How can a small helical protein cover a surface where greasy side chains lie right beside charges and exposed backbone? That was the problem posed by this site on a DUF3885 domain-containing protein from Snodgrassella. Much of the site consists of loops, and a partner must shield their nonpolar groups from water while leaving the polar ones something to pair with.

Target sequence: MSGQVNYLVEAPELGQECYVLHIQQDPFYSLFKWEGKYSEKRSLALHRVYPTKEDVERAAEFVKNFYISHKEQLNYLTSKPESGTKVWLDMDVIPAFDSPSIYFDYRDPFHQRLLKGCELYGTRENLIKDMSLITEALEEEYKKAH

Starting minibinder, 73 residues long: SKITKEELREIAKRELKQLVREKGINETDEDVDSFVDEVMEMPPRETEIVLLSIFEEHRAQFANLLNDLYGLN

Structure prediction before any mutation:
Amino acid sequence: MSGQVNYLVEAPELGQECYVLHIQQDPFYSLFKWEGKYSEKRSLALHRVYPTKEDVERAAEFVKNFYISHKEQLNYLTSKPESGTKVWLDMDVIPAFDSPSIYFDYRDPFHQRLLKGCELYGTRENLIKDMSLITEALEEEYKKAH
Amino acid sequence: SKITKEELREIAKRELKQLVREKGINETDEDVDSFVDEVMEMPPRETEIVLLSIFEEHRAQFANLLNDLYGLN
């Protein structure tokens, strides 16, 4: 539904309960209390922090639908890379100046789950591009009702 | 002989502050400390991903420290 994305623009009060959206991760969101931590401020800037459970559930549904409707345009890996290949992923706790990576190991069940979840990228640039598309999509949807 | 979690935390803080300074990145010492504190409280697998990614130029050193601490291998 148009205008159902309602992320927080300004930091909530210390100790205030709010919800963080996880991009393509299970669970797709988590409850937390705002402490002003580095990762929390990063998440706020990326339109991933929401004031209510209902707000973050709508945002999660919006992102799920975005992946479905933009399947041909998104750049996540869809086939198993060779073991030892460096691949990139989004994480909640990351510095603003870098992107987390792993060396893919097909025998590792955790790496297989990341691949199946559309969470792995073959280049840092493709990760950044897709995460920017998500952030921009959330902003455009927010603007429809604000 | 075996590294403690607190020793790794302090190593990571020191090394990241140096990296931030060397790269001309606009992050305060306070932000670096807060970030490392958060990383060290994550599940060990996620801590490994973040530290090895950030300290790629020193990957072997950090991998050895993490293995010492958590047995990640």

All structures and outcomes below were predicted by computer, and none was checked by experiment. Each trial made several substitutions in the binder, working from the best design so far and being compared with it.

The first trial changed phenylalanine 35 to methionine and glutamate 46 to isoleucine, and came out behind in the prediction. From the binder's second helix, Phe35 had touched the target's Tyr38, Val93, Ile94 and Pro95, whereas methionine reached only Tyr38 and Pro95. Ile46, in the third helix, kept glutamate's contact with target Met91, so losing the broad ring seemed the likelier cost.

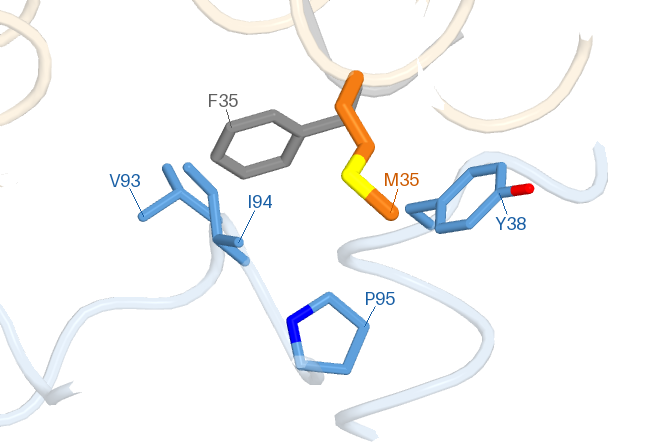
Phenylalanine 35 to methionine, with the old side chain gray, the new one orange, and target Tyr38, Val93, Ile94 and Pro95 blue. Each close-up shows one of several predicted models, with close polar atoms joined by dashes; the text follows the consensus of the predictions, so the two can differ.

Serine 34 to lysine, arginine 45 to leucine and arginine 59 to lysine together came out far behind. The variant could not be placed reliably on the target. Arg45, in the third helix, had formed a salt bridge with target Asp108, which leucine cannot do. Arg59, in the fourth, had rested on target Tyr103, while Ser34 had only grazed the surface.

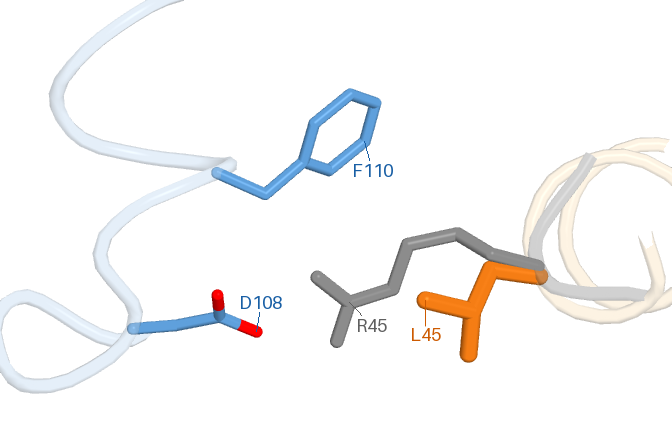
Arginine 45 to leucine, laid onto the earlier design's pose beside target Asp108 and Phe110.

Changing glutamate 27 to valine, isoleucine 49 to glutamine and isoleucine 54 to leucine left the design far behind, with no dependable binding position. Ile49 had nestled among the target's Met91, Ile102 and Phe110, probably poor surroundings for a polar amide. Valine also could not reproduce the hydrogen bond from Glu27 to target Tyr38.

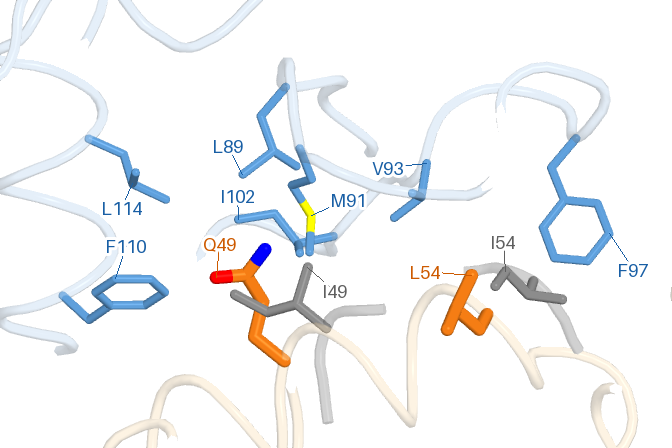
Isoleucine 49 to glutamine and isoleucine 54 to leucine, near target Met91, Phe97, Ile102 and Phe110.

The fourth trial, glutamate 56 to leucine with arginine 59 to tyrosine, also fell far behind, and its placement was uncertain. Both original residues had engaged target Tyr103, the glutamate by a hydrogen bond and the arginine by lying against it. Replacing both may have loosened this edge of the interface.

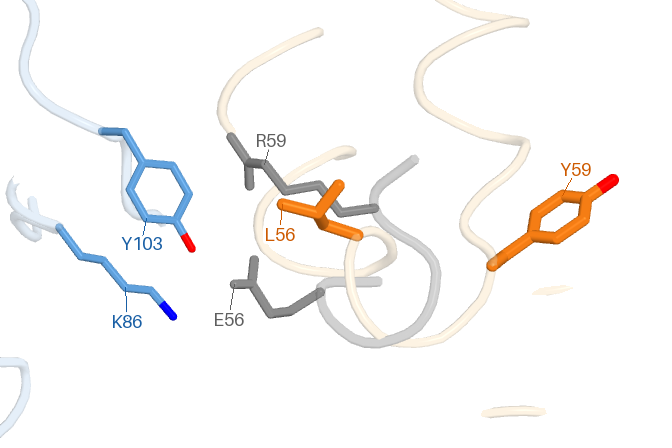
Glutamate 56 to leucine and arginine 59 to tyrosine, with target Lys86 and Tyr103.

Isoleucine 25 to glutamate and methionine 42 to aspartate came out far behind in the prediction. These binder loop positions had covered the target's Phe97 and Val93, respectively. No trustworthy complex emerged, plausibly because carboxylates give up their water reluctantly beside nonpolar groups.

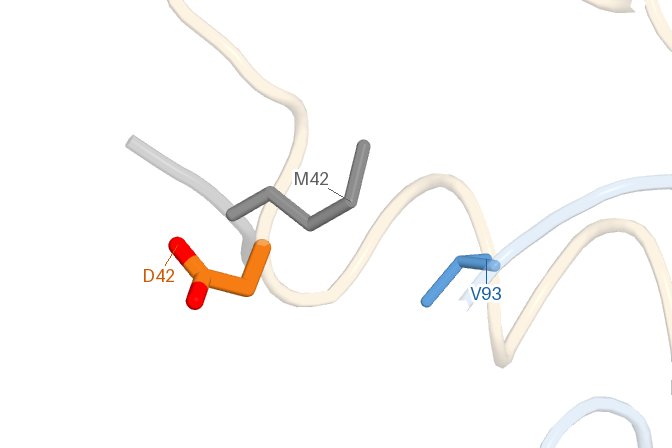
Methionine 42 to aspartate, laid onto the earlier design's pose beside target Val93.

With aspartate 31 to glutamine and serine 53 to arginine, the design landed far behind and had no settled arrangement on the target. Asp31 had touched target Tyr38. Ser53, in the third helix, had fitted against target Pro100 and hydrogen-bonded to the backbone of Ser101, a close approach that probably left no room for arginine.

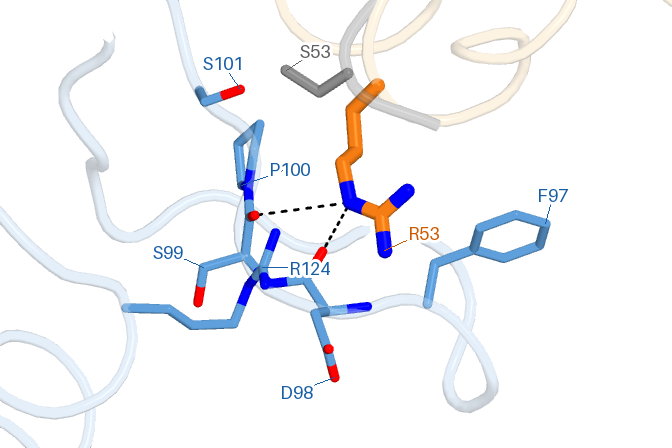
Serine 53 to arginine, near target Phe97, Asp98, Pro100 and Ser101.

The seventh trial changed glutamate 38 to aspartate and methionine 42 to lysine, and came out ahead. In the second helix, the shorter Asp38 gave up hydrogen bonds to the target backbone, kept one to target Ser39 and formed a salt bridge with target Lys37. Lys42 lay against target Met91 instead of Val93. The first helix also joined in, with Leu16 meeting target Ile94, and Leu19 and Lys23 meeting target Phe97. Either the charge pairing or the wider coverage could have helped, and both substitutions were carried forward.

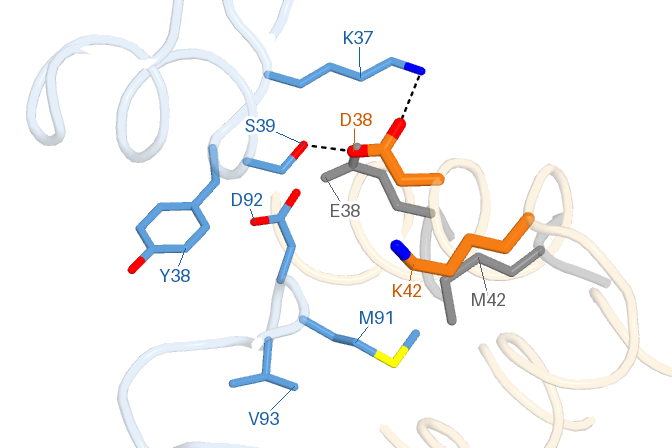
Glutamate 38 to aspartate and methionine 42 to lysine, with target Lys37, Ser39, Met91 and Val93.

Isoleucine 25 to phenylalanine, aspartate 29 to phenylalanine and glutamate 46 to tyrosine came out about level with the best design so far, and were not kept. Tyr46 reached beyond target Met91 to Phe110 and Leu114, Phe25 preserved the existing contacts, and Phe29 found no lasting partner. Lys23 slipped off target Phe97, so gains and losses may have cancelled.

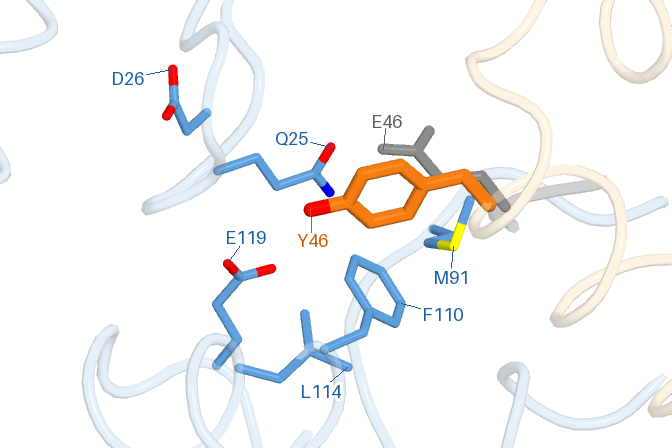
Glutamate 46 to tyrosine, among target Gln25, Met91, Phe110, Leu114 and Glu119.

The ninth trial combined lysine 23 to histidine, glutamate 27 to methionine and serine 53 to leucine, and finished far behind. Its geometry was too uncertain to read. Leucine, like arginine earlier, may have crowded position 53, although disturbing Lys23 on target Phe97 or Glu27 on target Ile94 could also have mattered.

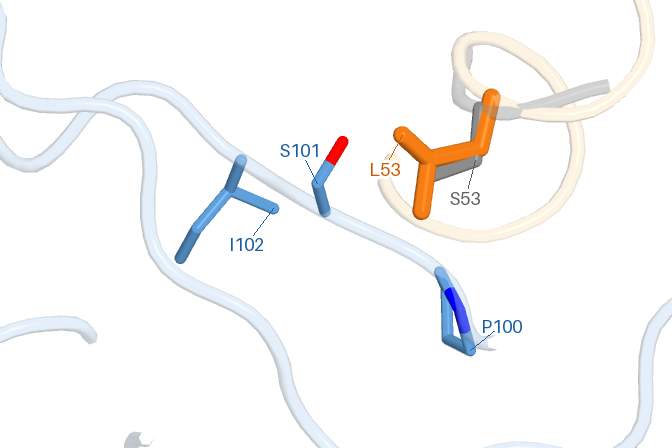
Serine 53 to leucine, beside target Pro100, Ser101 and Ile102.

Leucine 16 to serine with arginine 45 to tyrosine came out far behind. Leu16 had covered the target's Ile94 and Phe97, but serine only brushed Phe97. Tyr45 stayed on target Phe110 and hydrogen-bonded to Asp108 and His111. These neutral interactions apparently could not make up for the lost salt bridge and nonpolar cover.

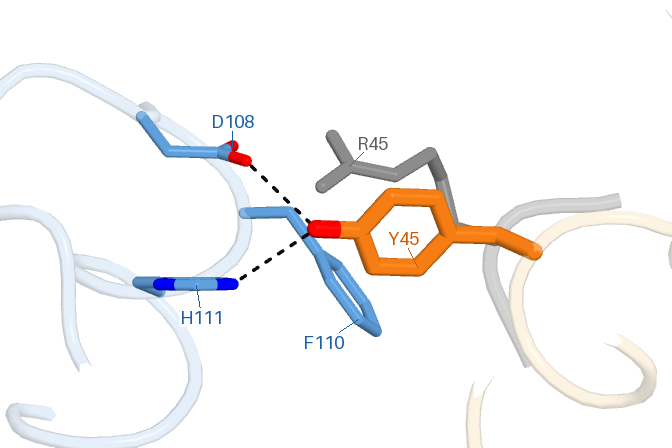
Arginine 45 to tyrosine, with target Asp108, Phe110 and His111.

Next came leucine 16 to phenylalanine, isoleucine 25 to lysine and aspartate 38 to serine, which fell behind in the prediction. Phe16 kept leucine's partners, but Lys25 lost target Phe97. Ser38 held neither Lys37 nor Ser39 of the target, suggesting that a hydroxyl was a poor substitute for the carboxylate.

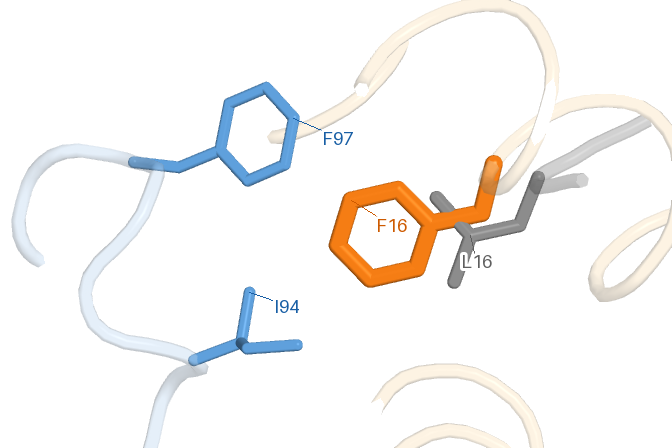
Leucine 16 to phenylalanine, beside target Ile94 and Phe97.

Changing leucine 19 to tyrosine and valine 50 to isoleucine put the design behind. They kept their respective target partners, Phe97 and Met91, but the binder's Lys23 and Ile25 lost the former and Lys42 lost the latter. The larger side chains may have displaced others without adding anything themselves.

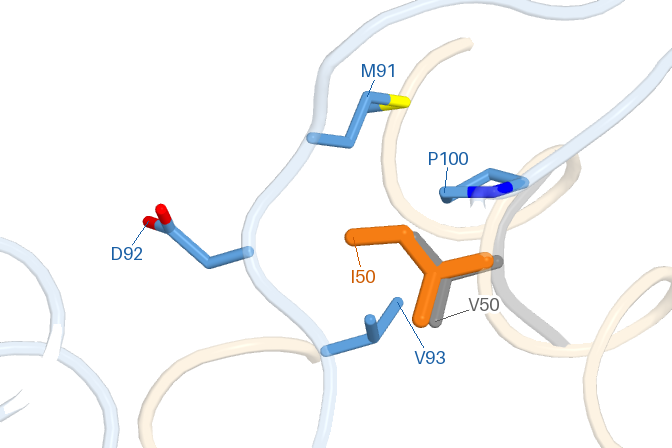
Valine 50 to isoleucine, with target Met91, Asp92, Val93 and Pro100.

In the thirteenth trial, phenylalanine 35 to tyrosine, glutamate 46 to glutamine and glutamate 56 to proline came out behind. Tyr35 retained its packing and added a hydrogen bond to the backbone of target Asp92, while Gln46 stayed on target Met91. Pro56 lost the hydrogen bond to target Tyr103 and would restrict its own loop, perhaps outweighing that addition.

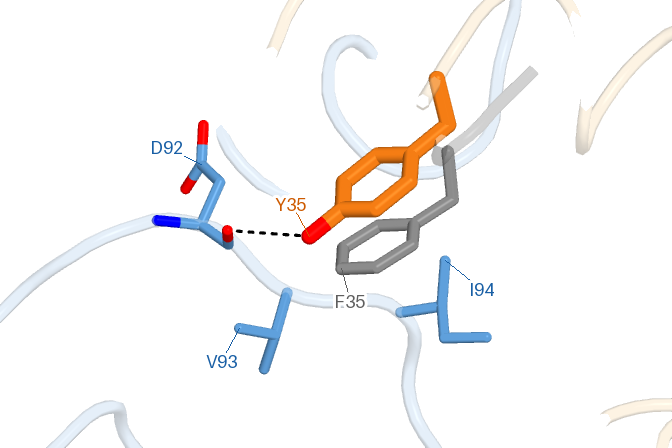
Phenylalanine 35 to tyrosine, beside target Asp92, Val93 and Ile94.

Leucine 16 to arginine and phenylalanine 35 to tryptophan ended up behind. The binder shifted, with Arg16 leaving the target's Ile94 and Phe97 for a salt bridge with Asp98, and Trp35 leaving the target's Val93 and Ile94 for Tyr38. A new charge pair seemingly did not repay uncovering the nonpolar loop.

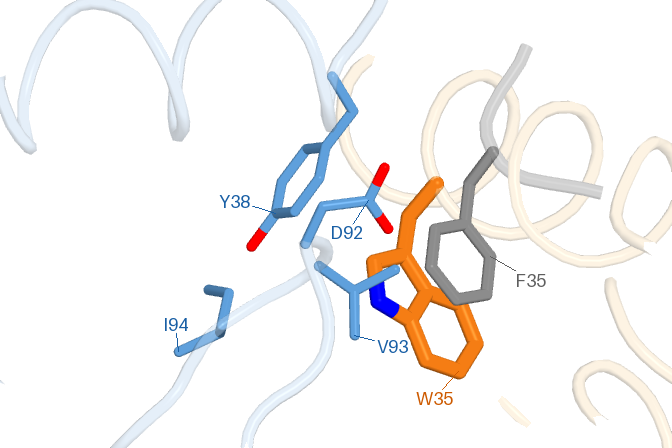
Phenylalanine 35 to tryptophan, with target Tyr38, Asp92, Val93 and Ile94.

For lysine 23 to arginine with arginine 45 to alanine, the prediction placed the design far behind. Arg23 still touched target Phe97 and Ala45 still touched target Phe110, but the salt bridge to target Asp108 was gone. With little else altered, that missing charge pair was the most likely cause.

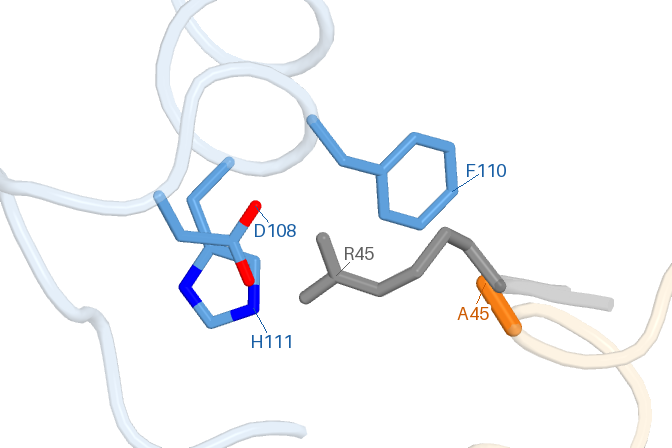
Arginine 45 to alanine, with target Asp108, Phe110 and His111.

Isoleucine 25 to phenylalanine, phenylalanine 35 to isoleucine and arginine 45 to glutamate came out far behind. Phe25 lost target Ala96, and Ile35 exchanged the target's Val93 and Ile94 for Tyr38. Glu45 remained on target Phe110 but put a negative charge near Asp108, probably turning attraction into repulsion.

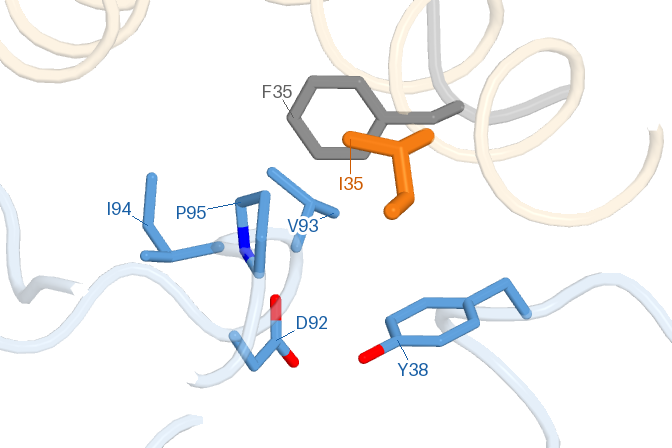
Phenylalanine 35 to isoleucine, near target Tyr38, Val93, Ile94 and Pro95.

The seventeenth trial changed lysine 42 to arginine, glutamate 46 to tyrosine and isoleucine 54 to valine, and came out ahead in the prediction. Arg42 left target Met91 to lie against His22 and hydrogen-bond to Gln25. Tyr46 spread across the target's Gln25, Met91, Phe110 and Leu114 and hydrogen-bonded to Glu119, while Val54 kept the contact with target Phe97. Tyrosine had lacked that hydrogen bond in the level eighth trial, so its benefit may have depended on its companions. All three substitutions were kept.

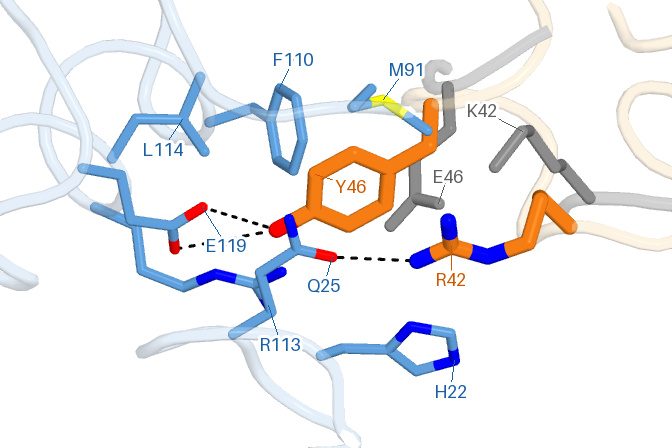
Glutamate 46 to tyrosine and lysine 42 to arginine, among target His22, Gln25, Met91, Phe110, Leu114 and Glu119.

Leucine 16 to phenylalanine, isoleucine 25 to leucine and tyrosine 46 to histidine came out behind the best design so far. His46 held the target's Met91 and Phe110 but lost Gln25, Leu114 and Glu119, consistent with its shorter reach. Phe16 lost target Ile94, Leu25 lost target Phe97, and the Asp38 salt bridge disappeared, so the cost was probably shared.

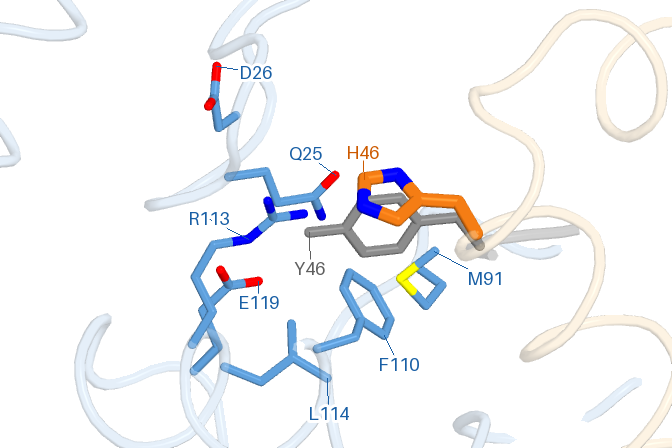
Tyrosine 46 to histidine, among target Gln25, Met91, Phe110, Leu114 and Glu119.

The best design overall was that of the seventeenth trial. It differed from the start by Asp38, Arg42, Tyr46 and Val54, came out ahead of it, and had a confidently predicted interface.

Final sequence: SKITKEELREIAKRELKQLVREKGINETDEDVDSFVDDVMERPPRYTEIVLLSVFEEHRAQFANLLNDLYGLN

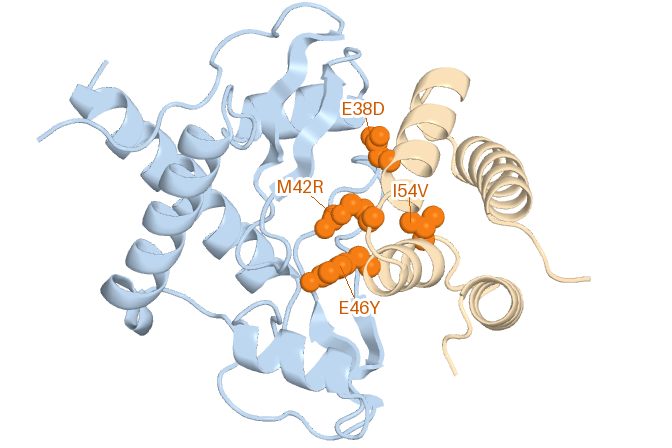
The whole final complex, with the target pale blue, the binder pale orange, and side chains that differ from the start as orange spheres.

Because no substitution was tested alone, the preferences of individual positions remain inferences. The predictions favored nonpolar cover for the target loop from Met91 to Phe97, supplied by the binder's Leu16, Leu19, Ile25, Phe35, Val50 and Val54, with Ile49 against the target's Leu89, Ile102 and Phe110. Around this they favored matched polar groups: arginine at 45 for target Asp108, a short acid at 38 for target Lys37 and Ser39, a small serine at 53 against the target backbone, and glutamate at 56 for target Tyr103. Tyrosine at 46 together with arginine at 42 extended the interface toward the target's Gln25 and Glu119.

Designs fell furthest behind when they included a replacement for Arg45, a bulky residue at 53, a polar one at 49, serine at 16, acids at 25 and 42, or changes at both 56 and 59. Every trial that replaced Phe35 also lost ground. In general, the predictions favored adding contacts while the nonpolar cover and existing salt bridges stayed in place.